# Fitting a minibinder to a Flavobacterium PrcB family protein

The surface this binder covers is a helical stretch of a protease complex subunit PrcB family protein from Flavobacterium, where two exposed leucines lie among polar and acidic side chains. The binder is a helical miniprotein of 68 residues.

Target sequence: MKTLLLSLVIFISLSCSNTDDDNSKTTDIETPITPTLIGKSSISNPSTPLQNVLITNQLQWDSLLLSMNEVNNVSNGFTETNINFNNYDIVAAFRNPISNSGSSVDITNIVENQTQRLVTIQYLTNGFNANIAQPFHIVKIPKSSKPVIFQ

Starting binder: DKKEDKVKSLLKQAEKALKSGDDSKAQKLISKILKAIKSGGFSDPAFVSYLKSVLKRIIKKAMENMSQ

The predicted pose of the binder on its target:
Amino acid sequence: MKTLLLSLVIFISLSCSNTDDDNSKTTDIETPITPTLIGKSSISNPSTPLQNVLITNQLQWDSLLLSMNEVNNVSNGFTETNINFNNYDIVAAFRNPISNSGSSVDITNIVENQTQRLVTIQYLTNGFNANIAQPFHIVKIPKSSKPVIFQ
Amino acid sequence: DKKEDKVKSLLKQAEKALKSGDDSKAQKLISKILKAIKSGGFSDPAFVSYLKSVLKRIIKKAMENMSQ
């Protein structure tokens, strides 16, 4: 029930600490993944802050959209909302709610190695605004069974 | 009014499908409810807020069923 989109965030911490770091770091070849933009904006006056998430199926996408559209229909600005999850996954990046109108969260790089998909995120804090908003950056990428690590 | 009753019925059917383990039926019903919300036409904003809240719980339950 009120459990936990938090479980989706945990993907990041578990992947980093587990196995032979030496092997994964020395033998992995990284292949660039070109993301396709779905939406990059902010959620005005968010009720429950959202966290970084990998979406691999329709139910997860529906859940995210319901949360994002709780106050305003922010998905009206998306390039597409009907996603074929047989061919694609969605990577959604969020930062904390912030009052700076020029602020963003940016997916700057995505690479795939033998075990993981590594998503690099940067935050830009800029401008001033009275209204609280939560910046987001959502893209689709080719379907894969590999977990995503937000870094 | 008639649309509200229809959507309430779809919600009950989705919950029943989840309880009986028919995840495919539940997903189809969830999709129908989401389309109804997107198309609008509800006169009561409080009902739409309630509907979104209930649907969020149903989707969460469906995801839990599939991950176990």

Every structure and every effect on binding described here is a computational prediction, not a measurement.

At the start, the binder's Gln27, Ile30, Ile59, Ala62 and Met63 gather around target Leu59, while its Leu34, Lys52 and Leu55 meet target Leu66. Binder Lys56 forms a salt bridge with target Glu70. Each variant is made from, and compared with, the parent sequence, meaning the best design so far. Residues belong to the binder unless marked as the target's.

## 1. Lys60Trp + Glu64Phe

This pair gives a large predicted loss. Neither original residue, both in helix 3, touches the target steadily, yet the variant has no reliable bound pose. Trading two charges for aromatic rings may disturb the helix surface, but the contacts offer no explanation.

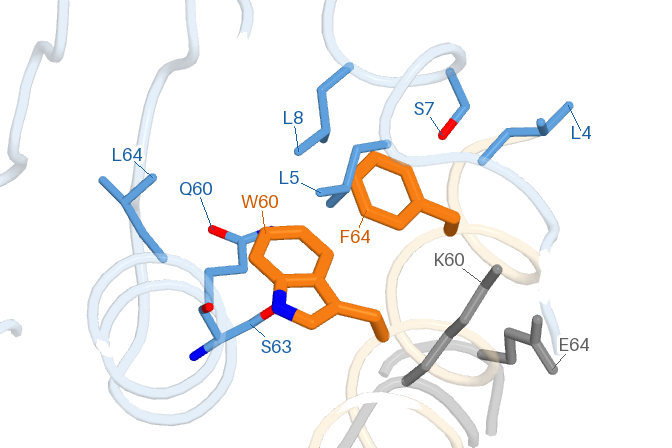
Lys60Trp + Glu64Phe laid onto the parent's pose near target Gln60, Ser63 and Leu64, with old side chains gray, new ones orange and target residues blue. The close-ups each come from a single predicted structure, whose polar contacts are dashed; the description keeps to bonds found in a majority of the models.

## 2. Ile59Ala + Lys60Met

The predicted loss is large, and the model cannot place the binder with confidence. Ile59 rests against target Leu59 and Ser63, and alanine probably leaves that space unfilled. Lys60 changes too, so the blame cannot be assigned.

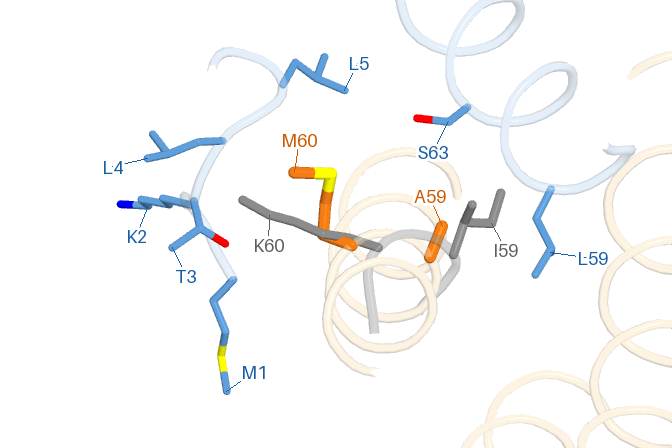
Ile59Ala + Lys60Met laid onto the parent's pose, with target Leu59, Ser63 and Met1 to Leu5.

## 3. Lys52Arg + Arg57Lys

The result is a predicted gain, and this variant becomes the parent sequence. Like lysine, Arg52 lies against target Leu66 and hydrogen bonds to the backbone of target Asn69, but its broader tip also bonds to target Asn73. Elsewhere, Met66 picks up target Leu59 as Ile59 lets go of it. Position 57 has no steady contact either way, making Arg52 the likelier contributor, though it is not tested alone.

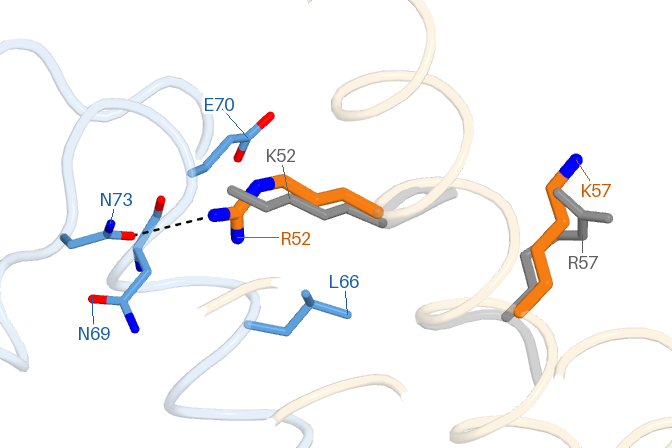
Lys52Arg + Arg57Lys, with target Leu66, Asn69, Glu70 and Asn73.

## 4. Leu34Ala + Arg52Gly

Predicted binding is essentially unchanged, and the parent sequence stays. Leu34, in helix 2, covers target Asp62 and Leu66, whereas alanine only grazes the leucine. Gly52 replaces arginine's contacts with a backbone hydrogen bond to target Glu70. The binder adopts a different pose, so the tie says little about what these side chains contribute in the original one.

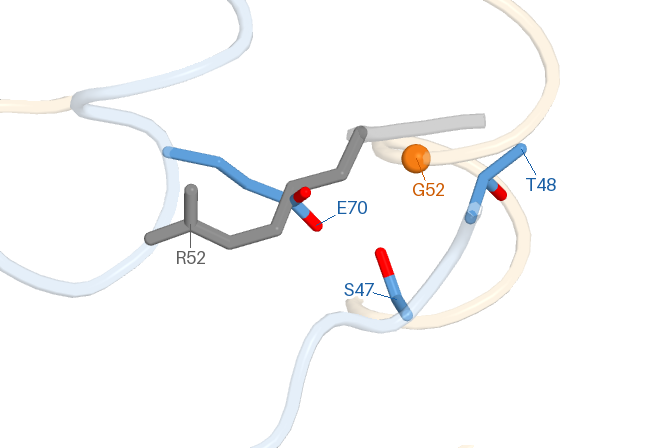
Arg52Gly, with the parent laid onto the new pose beside target Ser47, Thr48 and Glu70.

## 5. Leu55Tyr + Lys56Ile

These substitutions bring a large predicted loss, leaving no dependable pose. Both original side chains lean on target Leu66 from helix 3. Tyrosine may be too bulky there, and isoleucine cannot pair with target Glu70 as lysine does.

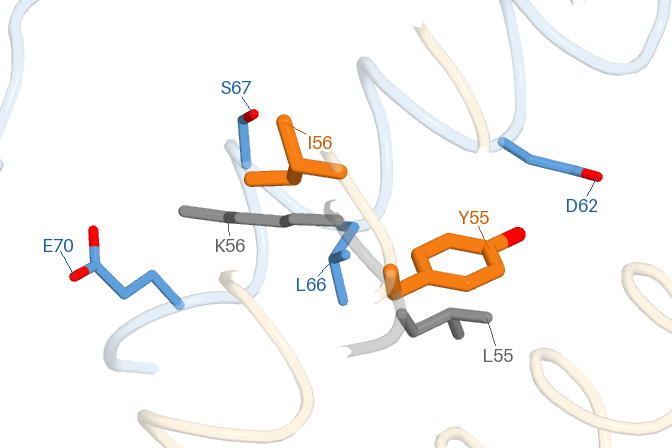
Leu55Tyr + Lys56Ile, with target Asp62, Leu66, Ser67 and Glu70.

## 6. Lys56Ile

On its own, Lys56Ile causes a large predicted loss, again without a credible pose. Tyrosine is therefore not needed to explain the previous result. Lysine offers a hydrocarbon stem to target Leu66 and a charged tip to target Glu70; short, branched isoleucine seems a poor match for this partly polar spot.

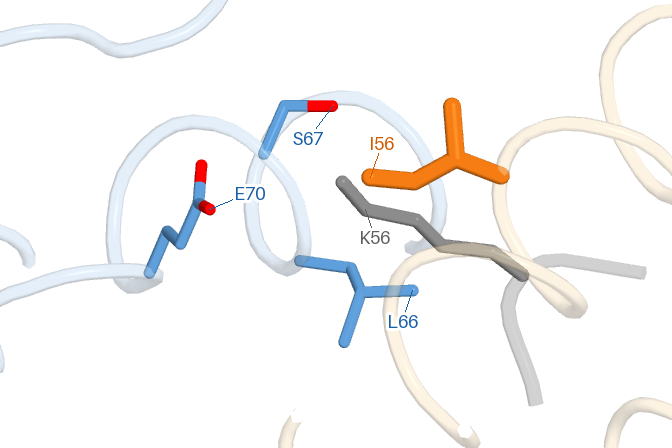
Lys56Ile, with target Leu66, Ser67 and Glu70.

## 7. Lys56Arg + Ala62Ser

A large predicted loss follows, and the binder's placement becomes uncertain. Arginine preserves the charge at position 56, while serine puts a hydroxyl where Ala62's methyl meets target Leu59. A polar group against leucine is a plausible penalty, but this pair cannot separate the two effects.

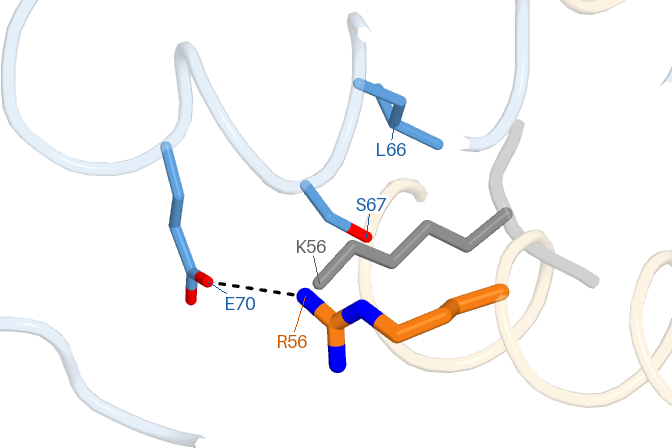
Lys56Arg, with target Leu66, Ser67 and Glu70.

## 8. Leu55Met + Lys56Ile

This variant shows a predicted loss. Met55 only brushes target Leu66, and Ile56 touches that leucine but has no salt bridge. Ile59 trades target Asp62 for target Leu59. The setback is milder than with Lys56Ile alone, for reasons the contacts leave unclear.

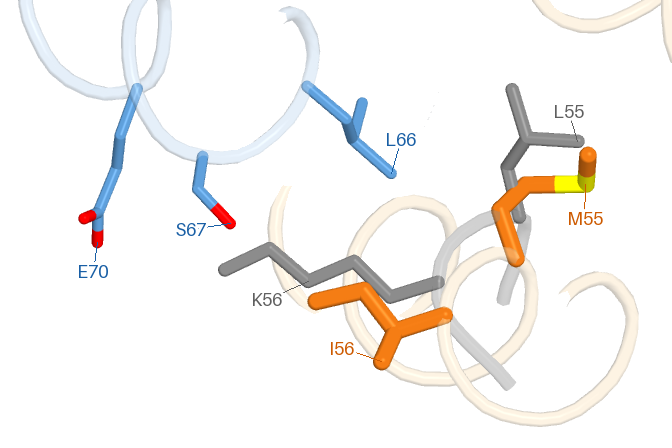
Leu55Met + Lys56Ile, with target Leu66, Ser67 and Glu70.

## 9. Ser31Thr + Lys56Arg

Together these yield a predicted gain, and both are carried forward. Ser31 has no steady partner, but Thr31 hydrogen bonds to target Asp62. Along the same helix, Leu34 adds target Leu65 and Lys38 makes a backbone hydrogen bond with target Asn73, suggesting a better seated helix 2. Arg56 stays on target Leu66 without the salt bridge, so that bridge is dispensable here. Arginine's acceptability casts suspicion on Ala62Ser in variant 7.

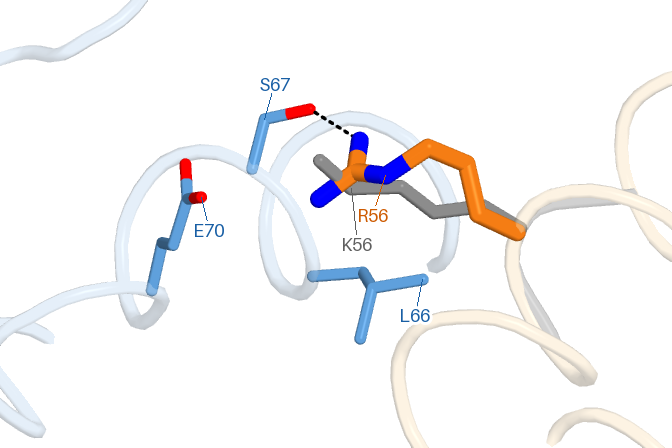
Lys56Arg, with target Leu66, Ser67 and Glu70.

## 10. Leu34Val + Arg52Glu

The model returns a large predicted loss and no settled pose. Leu34 spans target Asp62, Leu65 and Leu66, a reach valine may lack. Arg52 now bonds to the backbone of target Leu66 and Asn69 and lies against target Glu70. Glutamate cannot donate those bonds and would likely repel the neighboring acid.

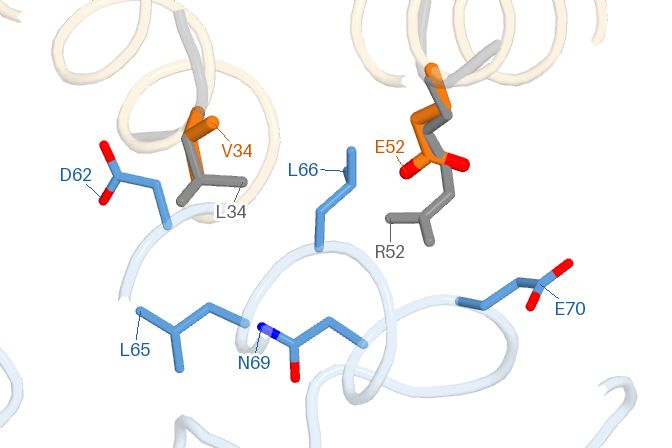
Leu34Val + Arg52Glu laid onto the parent's pose, with target Asp62, Leu65, Leu66, Asn69 and Glu70.

## 11. Lys38Leu + Leu55Ala

Here the outcome is a predicted loss. Leu38 rests on target Asn73 but gives up Lys38's backbone hydrogen bond and its contact with target Asn76. Ala55 scarcely reaches target Leu66. Leu34 and Arg52 also shed contacts, as though the packing around that leucine has loosened, although either substitution could be responsible.

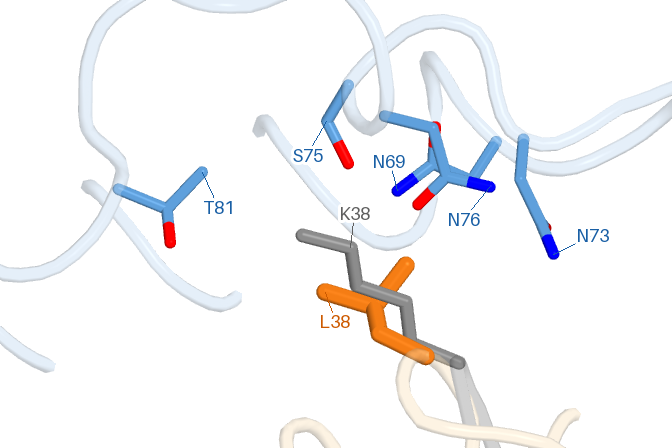
Lys38Leu, with target Asn69, Asn73, Ser75, Asn76 and Thr81.

## 12. Ala62Leu

This single substitution produces a large predicted loss. Leucine still touches target Leu59, but the pose shifts: Gln27 leaves target Gln58, Thr31 loses its bond to target Asp62, and Leu34 parts from target Leu65. The extra bulk apparently acts as a wedge, displacing helix 2.

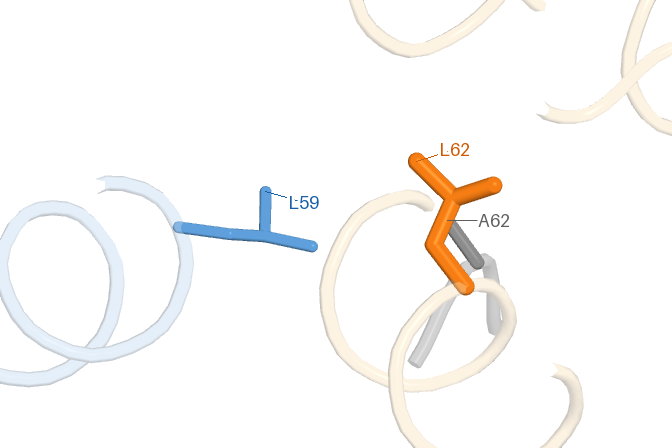
Ala62Leu, with the parent laid onto the new pose beside target Leu59.

## 13. Met66Gln

A predicted gain makes Met66Gln part of the parent sequence. Both side chains lie against target Leu59, so the contacts do not account for the difference. Near the binder's C terminus, an amide may simply suit a partly exposed position better.

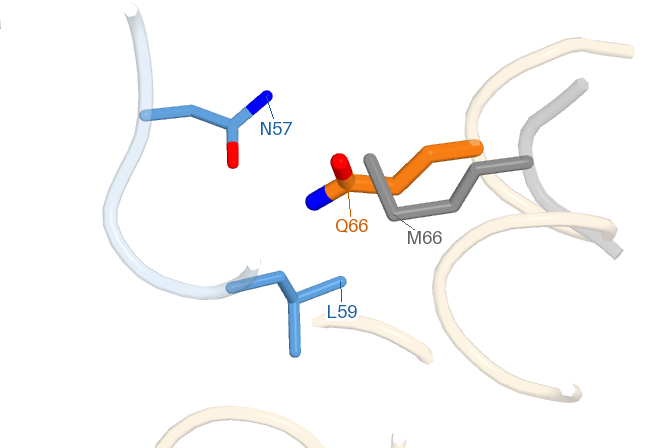
Met66Gln, with target Asn57 and Leu59.

## 14. Arg52Leu + Arg56Ala

Replacing both arginines leads to a large predicted loss, with no trustworthy pose. Leucine cannot supply Arg52's hydrogen bonds to the target backbone. Arg56 only skims target Leu66 in this parent, which points toward position 52, but the variant also removes two positive charges near an acidic surface.

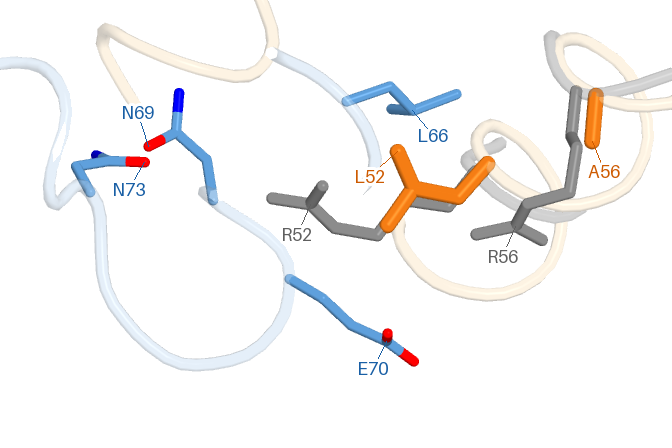
Arg52Leu + Arg56Ala laid onto the parent's pose, with target Leu66, Asn69, Glu70 and Asn73.

## 15. Ser24Glu + Lys38Thr

The pair delivers a predicted gain and joins the parent sequence. Position 24 stays clear of the target. Thr38 gives up lysine's hydrogen bonds to target Ser75 and Asn76, keeps the backbone bond to target Asn73 and nestles against that residue. Lys35 now bonds to target Asn82, and Arg56 to the side chain and backbone of target Ser63. Compact threonine may allow a closer fit, though Glu24 could also contribute.

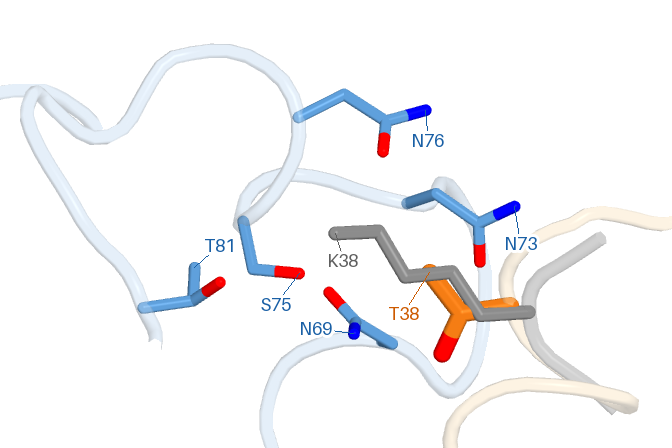
Lys38Thr, with target Asn69, Asn73, Ser75, Asn76 and Thr81.

## 16. Ala62Asp + Gln66Ser

These changes incur a large predicted loss. Asp62 presses a charge against target Leu59, probably at the cost of shedding water. Ser66 drops glutamine's light contacts with target Asn57 and Leu59, and Arg56 loses its bonds to target Ser63.

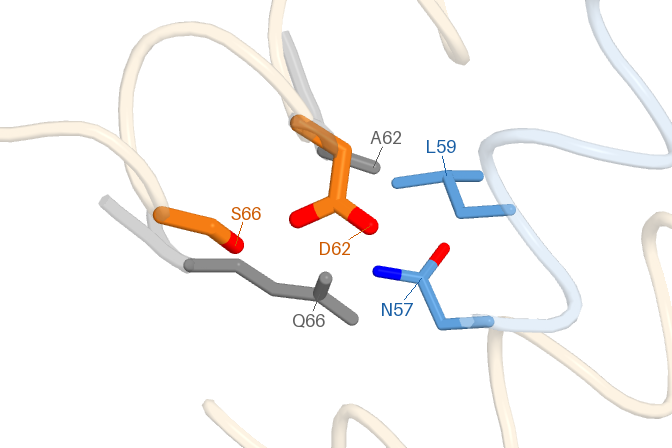
Ala62Asp + Gln66Ser, with target Asn57 and Leu59.

## What this target wants from a binder

The best design overall is variant 15, a large predicted gain over the start, with a confidently modelled interface. It carries Ser24Glu, Ser31Thr, Lys38Thr, Lys52Arg, Lys56Arg, Arg57Lys and Met66Gln.

Final binder: DKKEDKVKSLLKQAEKALKSGDDEKAQKLITKILKAITSGGFSDPAFVSYLRSVLRKIIKKAMENQSQ

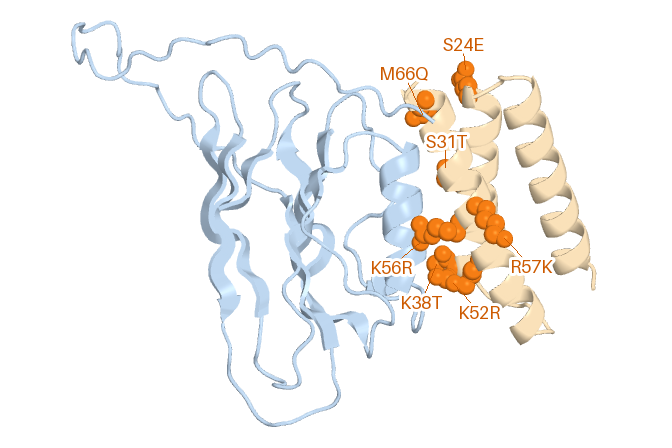
The final complex, with the target pale blue, the binder pale orange and side chains that differ from the start as orange spheres.

The predictions favor closely fitted nonpolar cover for the two target leucines: Leu34 and Leu55 on target Leu66, and Ile59, Ala62 and Met63 on target Leu59. Position 62 appears to need a small, nonpolar side chain, since leucine there is a predicted loss by itself, as are serine and aspartate in pairs.

Around this core, they favor hydrogen bonding groups: Thr31 for target Asp62, Lys35 for target Asn82, compact Thr38 beside target Asn73, and glutamine at position 66 on the rim. Positions 52 and 56 do best with long, basic side chains whose stems cover target Leu66. Arg52 then reaches the backbone of target Leu66 and Asn69, and Arg56 reaches target Ser63 and Ser67.

The models discourage bulk or polarity at 62, isoleucine at 56 and, on evidence from paired substitutions only, acid or leucine at 52, alanine at 55 or 59, and hydrophobic replacements for Lys60 and Glu64.